The target is a DUF7352 domain-containing protein from Mesorhizobium.

Target sequence: MGDKLNTIWKFKLSHEAAQSIKVPREYSFLSIGLDRDDHRCIWLMVNADAPPVQLEIIKVATGDRPVPHLGDYLGTISQDGNIWHYFTGPGHAGNTRTSFHYHTRSNG

Starting binder: MKFKSKEEALEYVYEKAEFYADMKDEDTLRKMISYVKRRVKKTFKGEEAAEIMAEFLNYLEELRREQ

Co-folded model of the target and the binder:
């Protein structure tokens, strides 16, 4: 229960170039894309019991100059003739979202 | 995982209400609520489980209305 990722939750994203969403502190990125209603969403494997942290998400258009210090690439969404590339923000450098990846070595 | 007391469960559900209050995805909010219900029902039965869930849902609704 405590440090186990035990479910998959979908989080709706705004259309802003930079946003912050509250997610369980212990998470692992799964996918980013459109849901059945064409909402931009991110799916995370999470520990549903974990307290919240802010996950910063940055959208960059093809051809635009990306902001300095982007985090990990999440994926690309094509919608309404636009192509948007999503990244985590720079505030995730020492992130805890990788509790399985960060703490698994070969025996887990 | 079982709660050790009603007080521990109430602290848990109040913290979850504060976390979930600004969730914009209604499908995920329903799953969040369902998860809390499952956690409470592992320890508490009948009237006591219902009381804890009522505290949770009432506080969650109050917080969401303030937005």
């Amino acid at each position: 229960m405590g440090d186990k990722l035990n479910t998959i939750w979908k989080f709706k994203l705004s259309h802003e170039a930079a946003q912050s969403i509250k997610v369980p502190r212990e998470y692992s990125f799964l996918s980013i894309g459109l849901d059945r209603d064409d909402h931009r969403c991110i799916w995370l494997m999470v520990n549903a019991d974990a307290p919240p942290v802010q996950l910063e998400i940055i959208k960059v258009a093809t051809g635009d100059r990306p902001v300095p210090h982007l985090g990990d690439y999440l994926g690309t969404i094509s919608q309404d003739g636009n192509i948007w590339h999503y990244f985590t923000g720079p505030g995730h450098a020492g992130n805890t979202r990788t509790s399985f990846h960060y703490h698994t070595r070969s025996n887990g | 995982m079982k709660f050790k007391s009603k007080e521990e469960a109430l602290e848990y559900v109040y913290e979850k209400a504060e976390f979930y209050a600004d969730m914009k995805d209604e499908d995920t909010l329903r799953k969040m609520i369902s998860y809390v219900k499952r956690r409470v029902k592992k320890t508490f039965k009948g009237e006591e489980a219902a009381e804890i869930m009522a505290e949770f849902l009432n506080y969650l609704e109050e917080l969401r209305r303030e937005q």

All structures and binding effects described here are computed predictions rather than measurements.

## Step 1: positions 1, 16 and 35

Changing the binder's methionine 1 to tyrosine, lysine 16 to histidine and tyrosine 35 to alanine gives far weaker predicted binding than the starting design, which remains the reference. In that design, Lys16 hydrogen-bonds to the target backbone from Ala48 to Ala50, and Tyr35 to target Asn6 and Asp49, while binder Met1 has no steady partner. The variant cannot be placed reliably. Alanine cannot supply the tyrosine's hydrogen bonds, though any of the replacements could contribute.

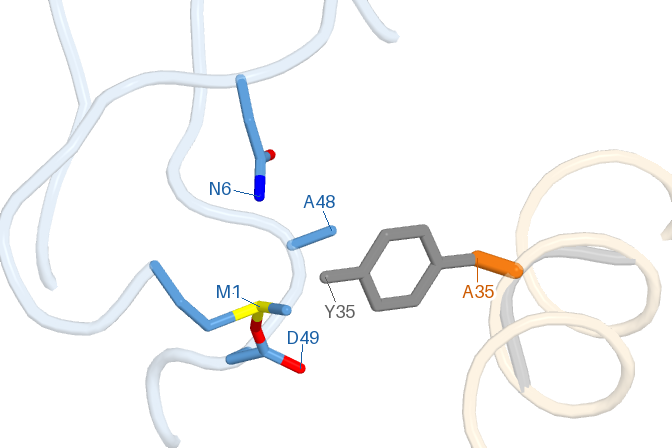
Tyrosine 35 to alanine, overlaid on the reference pose near target Met1, Asn6, Ala48 and Asp49, with the old side chain gray, the new one orange and target residues blue. Each close-up shows one of several predicted models, with close polar atoms joined by dashes; the description keeps to bonds found in a majority of the models.

## Step 2: position 16

Lysine 16 to arginine is a predicted winner for binding and becomes the reference. Arg16 keeps the positive charge and the hydrogen bonds to the backbone of target Ala48 and Ala50, but gives up lysine's contacts with Asp49. Its guanidinium group may suit these backbone carbonyls, although the contacts alone do not explain the gain.

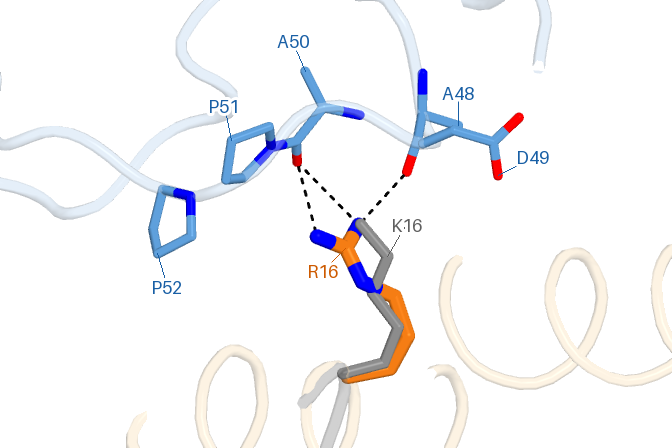
Lysine 16 to arginine, beside target Ala48 through Pro52.

## Step 3: positions 12, 18 and 31

The variant with tyrosine 12 to lysine, glutamate 18 to glutamine and lysine 31 to arginine shows sharply reduced predicted binding and is dropped. In the reference, Tyr12 hydrogen-bonds to target Asp49, the Glu18 backbone bonds to target Lys22, and Lys31 only grazes target Trp9. With no dependable pose for the variant, the cause stays open.

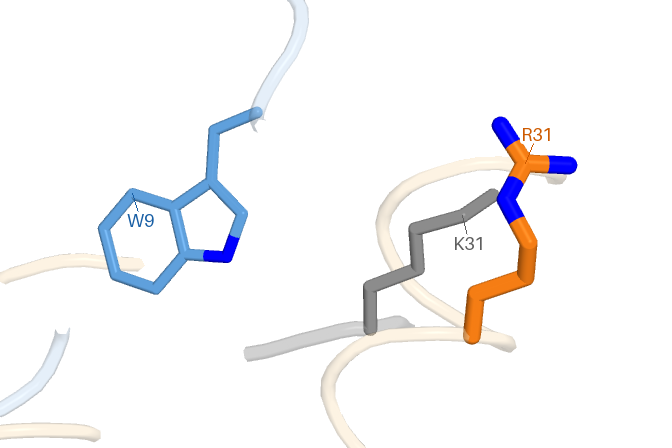
Lysine 31 to arginine, near target Trp9.

## Step 4: position 32

With methionine 32 to valine, the binder is predicted to bind far less strongly than the reference, so methionine stays. Both side chains rest against target Trp9, but contacts change elsewhere. Binder Phe19 loses its packing with target Lys22 and Val23, and binder Glu18 its backbone bond to Lys22. Phe19 gains target Pro51, and binder Tyr20 gains target Lys22 and Pro52. The shorter, branched valine may alter how the helices sit.

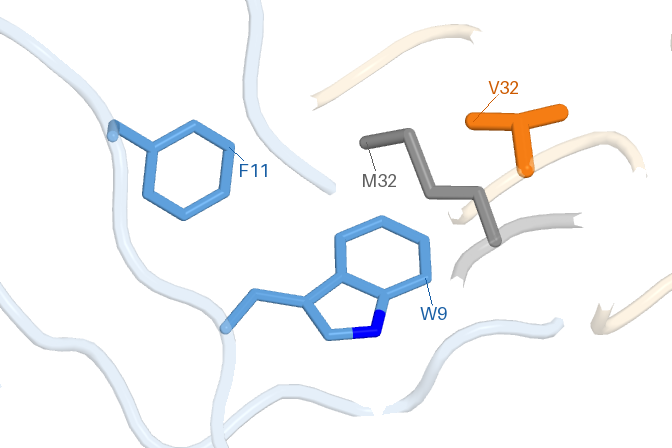
Methionine 32 to valine, with target Trp9 and Phe11.

## Step 5: positions 1, 19 and 35

Methionine 1 to leucine, phenylalanine 19 to tyrosine and tyrosine 35 to phenylalanine together lose heavily in predicted binding and are not kept. No trustworthy pose emerges. In the reference, binder Met1 touches the target's first two residues, and Phe19 lies against target Lys22, Val23, Pro24 and Pro52. Removing the Tyr35 hydroxyl plausibly costs its bonds to target Asn6 and Asp49, but this step does not isolate that effect.

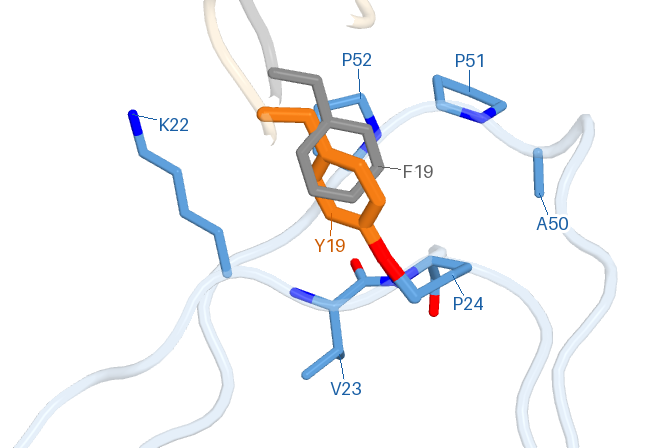
Phenylalanine 19 to tyrosine, with target Lys22 through Pro24 and Ala50 through Pro52.

## Step 6: positions 1, 25 and 28

The variant with methionine 1 to isoleucine, aspartate 25 to arginine and threonine 28 to tryptophan shows much lower computed binding and is set aside. In the reference, Asp25 forms a salt bridge with target Lys10, while Thr28 nestles against target Trp9 and Lys10 and bonds to the latter's backbone. Charge reversal and crowding are both plausible causes, but the variant's placement is too uncertain to tell.

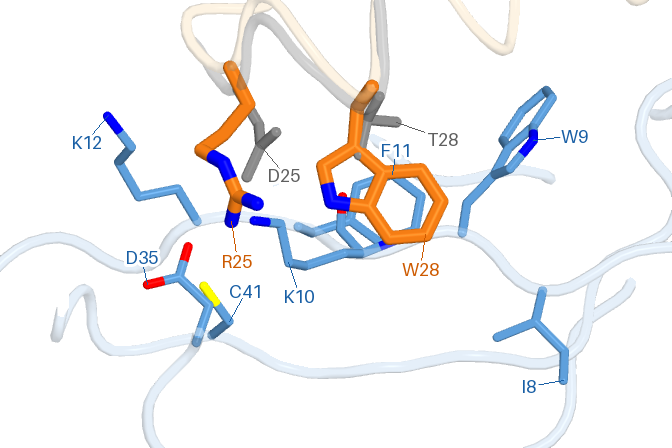
Threonine 28 to tryptophan and aspartate 25 to arginine, overlaid on the reference pose near target Ile8 through Lys12 and Asp35.

## Step 7: position 20

Tyrosine 20 to tryptophan is predicted to bind less strongly than the reference, which stands. Tyr20 touches only target Trp9, whereas the larger ring also reaches target Lys22, Val23, Pro24 and Pro52. The binder shifts and gains further contacts, but its Arg16 loses the hydrogen bonds to target Ala48 and Ala50, and its Glu18 the one to Lys22. Those losses may outweigh the added packing.

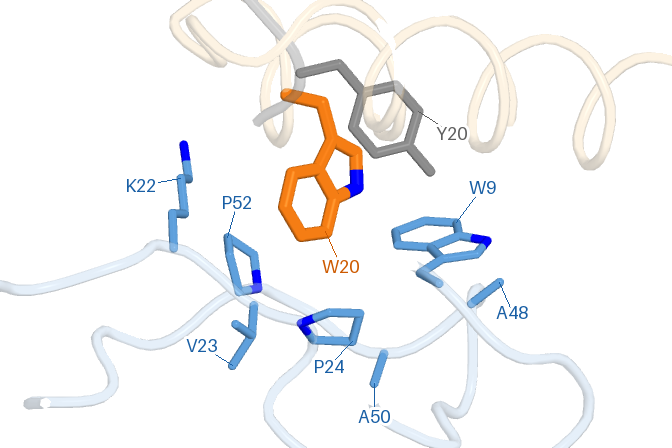
Tyrosine 20 to tryptophan, among target Trp9, Lys22, Val23, Pro24 and Pro52.

## Step 8: positions 20, 31 and 32

Combining tyrosine 20 to tryptophan, lysine 31 to glutamine and methionine 32 to valine gives a predicted winner, and all three enter the reference. Trp20 makes the same broad contacts as in step 7, and Val32 stays against target Trp9. Gln31 lies on Trp9, which lysine only brushes, and hydrogen-bonds to the backbone of target Lys10. The pose shifts, with binder Arg16 trading a backbone bond at target Ala50 for one at Asp49.

Trp20 and Val32 each lower predicted binding alone, so context matters. The smaller valine may accommodate the larger tryptophan, or Gln31 may anchor the shifted pose. No variant separates these explanations.

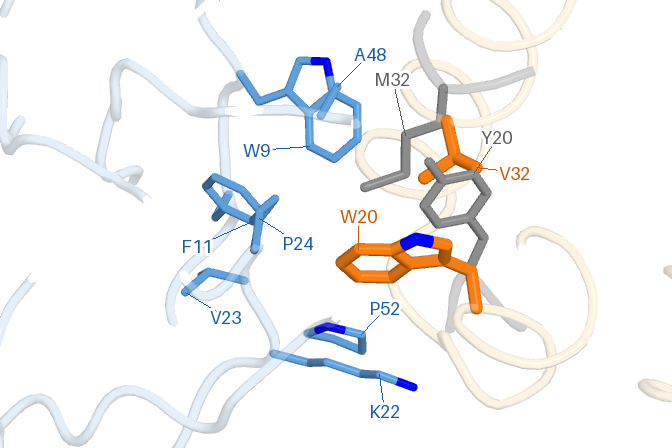
Tyrosine 20 to tryptophan and methionine 32 to valine, with target Trp9, Phe11, Lys22 through Pro24 and Pro52.

## Step 9: positions 19, 22 and 25

The variant with phenylalanine 19 to tyrosine, aspartate 22 to proline and aspartate 25 to proline shows greatly reduced modelled binding and is discarded. Tyr19 keeps the old contacts. Pro22 forfeits the salt bridge to target Lys22, and Pro25 loses both packing and a backbone hydrogen bond with target Lys12. The prolines are the likely cause, since they remove negative charge near these lysines and constrain the binder's loop.

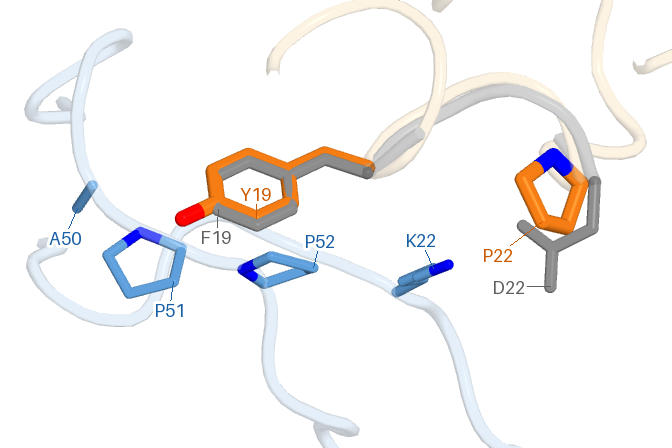
Phenylalanine 19 to tyrosine and aspartate 22 to proline, with target Lys22 and Ala50 through Pro52.

## Step 10: position 19

With phenylalanine 19 to tyrosine alone, predicted binding is about as strong as the reference's, and Phe19 stays. Either ring lies against target Pro51 and Pro52, and the hydroxyl adds no contact. This supports blaming the binder's prolines in step 9.

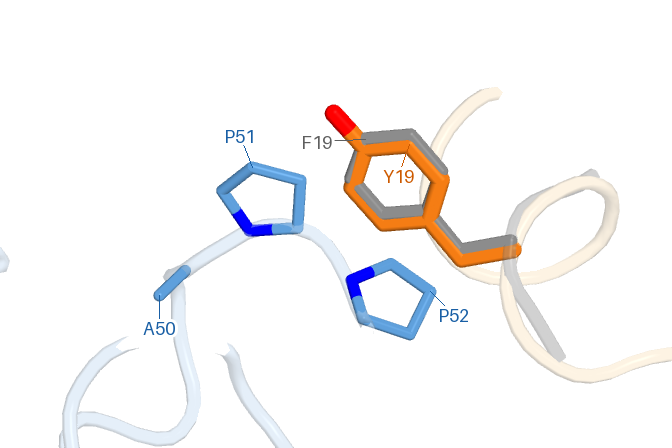
Phenylalanine 19 to tyrosine, beside target Ala50, Pro51 and Pro52.

## Step 11: position 32

Valine 32 to threonine is a predicted loser for binding, so valine stays. The two are similar in shape, and both touch target Trp9. Exchanging a methyl for a hydroxyl probably puts a polar group where the indole favors a nonpolar neighbor.

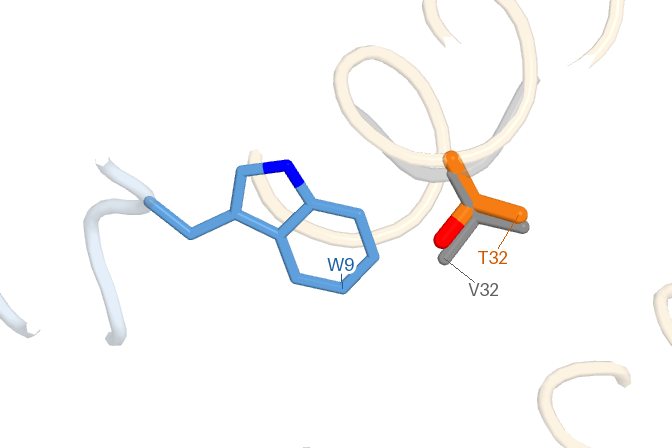
Valine 32 to threonine, beside target Trp9.

## Step 12: position 23

The methionine 23 to valine variant shows improved predicted binding and becomes the reference. Both residues contact target Lys22. Binder Asp27 gains packing with target Lys12, while binder Tyr35 loses packing with target Asn6 but keeps its hydrogen bond. The less flexible valine may steady the loop, though these small changes do not establish why.

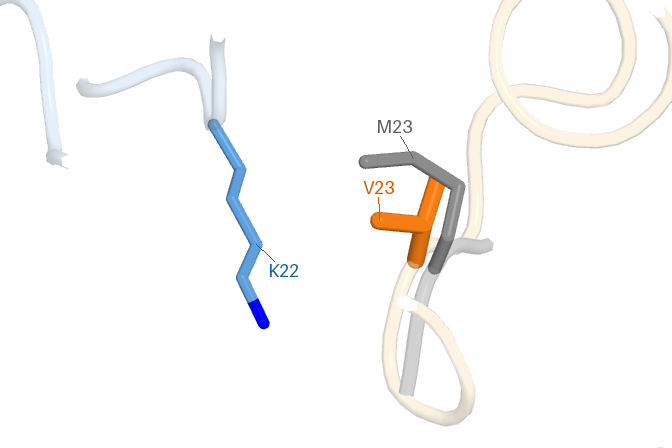
Methionine 23 to valine, beside target Lys22.

## Step 13: position 19

Phenylalanine 19 to tryptophan is expected to bind about as strongly as the reference and is not adopted. The larger ring adds target Asp49 and Ala50 to its contacts with Pro51 and Pro52. Binder Arg16 swaps its bond to the Asp49 backbone for a salt bridge. Here, broader contact brings no evident benefit.

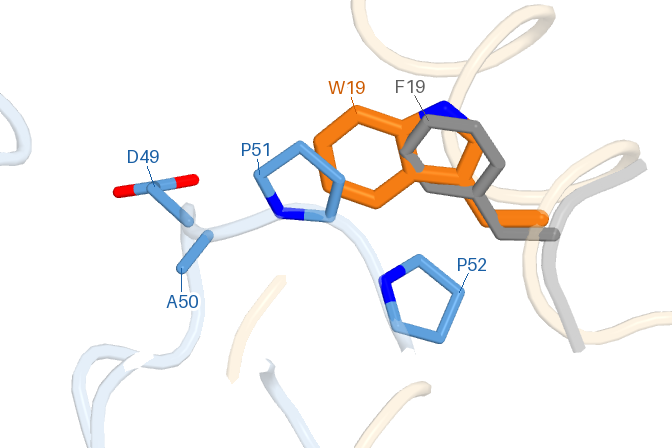
Phenylalanine 19 to tryptophan, with target Asp49 through Pro52.

## Step 14: position 35

Tyrosine 35 to aspartate counts as a loss for computed binding, and tyrosine stays. Asp35 on the binder still touches target Ala48, but loses the hydrogen bonds to target Asn6 and Asp49 and brings a negative charge close to the latter. Lost bonds and repulsion probably both contribute.

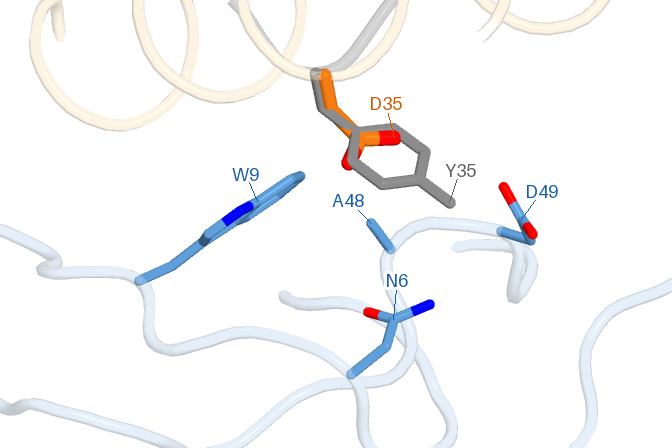
Tyrosine 35 to aspartate, with target Asn6, Trp9, Ala48 and Asp49.

## Step 15: position 16

The arginine 16 to histidine variant shows essentially unchanged predicted binding, and arginine is retained. His16 still lies against target Asp49 without the backbone hydrogen bond, while binder Tyr35 regains packing with target Asn6. That bond appears dispensable in this pose.

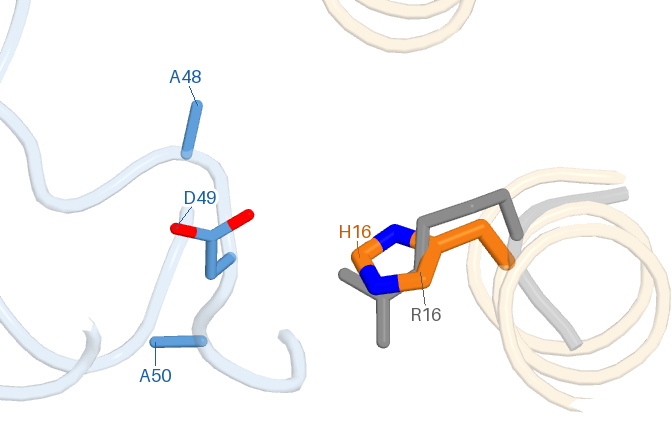
Arginine 16 to histidine, beside target Ala48, Asp49 and Ala50.

## Step 16: positions 16, 19 and 31

With arginine 16 to glutamine, phenylalanine 19 to valine and glutamine 31 to lysine, the binder is predicted to bind far less strongly, and the reference holds. Gln16 scarcely reaches target Ala48 and Asp49, Val19 loses target Pro51, and Lys31 loses the bond to the target's Lys10 backbone. Binder Asp25 also lets go of target Lys12. The decline may reflect several losses adding up.

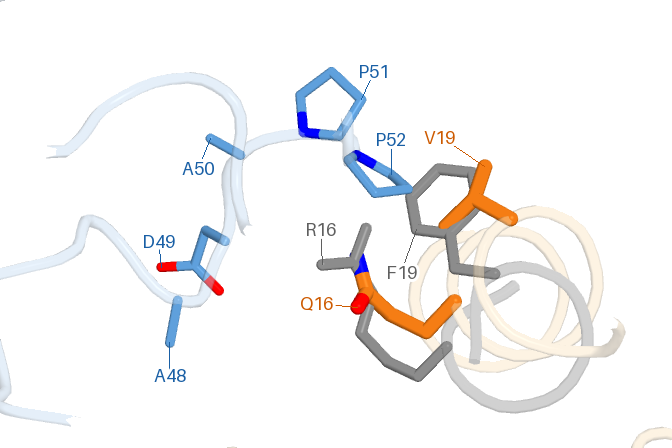
Phenylalanine 19 to valine and arginine 16 to glutamine, with target Ala48 through Pro52.

## Step 17: positions 28, 32 and 39

Threonine 28 to phenylalanine, valine 32 to tryptophan and arginine 39 to phenylalanine are together a large predicted loss for binding and are dropped. Phe28 and Trp32 both touch target Trp9, while binder Trp20 loses that contact, which suggests crowding. Phe39 touches target Met1 in place of arginine's salt bridge to target Asp49. The individual effects are unresolved.

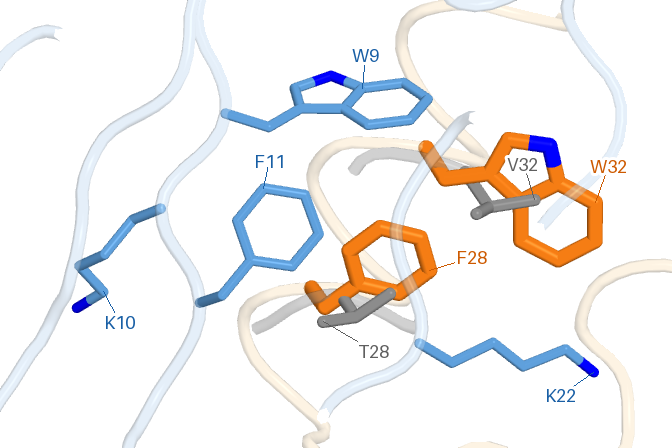
Threonine 28 to phenylalanine and valine 32 to tryptophan, with target Trp9, Lys10, Phe11 and Lys22.

## Step 18: positions 12, 19 and 32

The variant with tyrosine 12 to histidine, phenylalanine 19 to tyrosine and valine 32 to phenylalanine shows roughly unchanged modelled binding and is not carried forward. His12 preserves the hydrogen bond to target Asp49, Tyr19 keeps target Pro51 and Pro52 and adds Ala50, and Phe32 stays against target Trp9. Position 32 can evidently hold a larger nonpolar residue, at least in this combination.

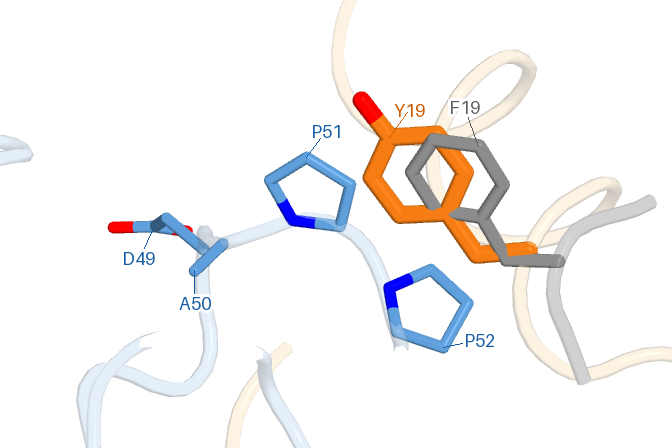
Phenylalanine 19 to tyrosine, with target Asp49 through Pro52.

## The final design

The best design comes from step 12 and is predicted to bind far better than the start, with a confidently modelled interface. It carries Arg16, Trp20, Val23, Gln31 and Val32.

Final binder: MKFKSKEEALEYVYERAEFWADVKDEDTLRQVISYVKRRVKKTFKGEEAAEIMAEFLNYLEELRREQ

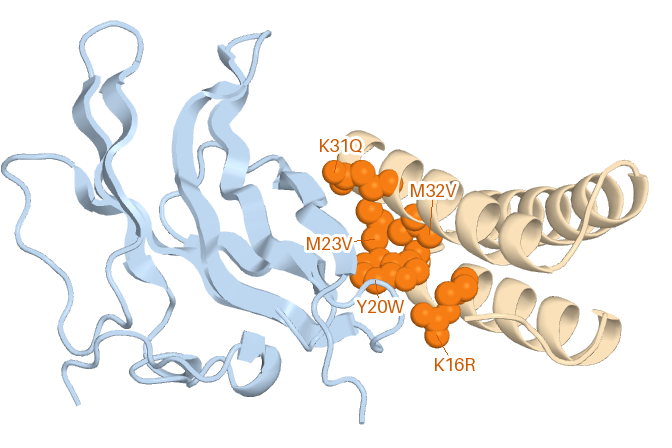
The final complex, with the target pale blue, the binder pale orange and side chains that differ from the start as orange spheres.

## What the predictions favor

Around target Trp9, the predictions favor binder Trp20, Gln31 and a nonpolar residue at 32 as a set. Trp20 spans from Trp9 to target Pro24 and Pro52, while Gln31 bonds to the target's Lys10 backbone. Binder position 19 suits an aromatic ring against target Pro51 and Pro52, with phenylalanine, tyrosine and tryptophan about equal.

Target Lys10, Lys12 and Lys22 are met by binder aspartates at 22, 25 and 27, with valine preferred to methionine at binder position 23. Target Asp49 is served by the binder's hydrogen-bond donors and positive charge: Tyr12, Tyr35, Arg39 and Arg16, with histidine tolerated at 16 and, in one combination, at 12.

The predictions disfavor aspartate at binder position 35, threonine at 32, and introducing Trp20 or Val32 alone. Combined replacements also caution against prolines in the binder's acidic loop and bulky rings at position 28.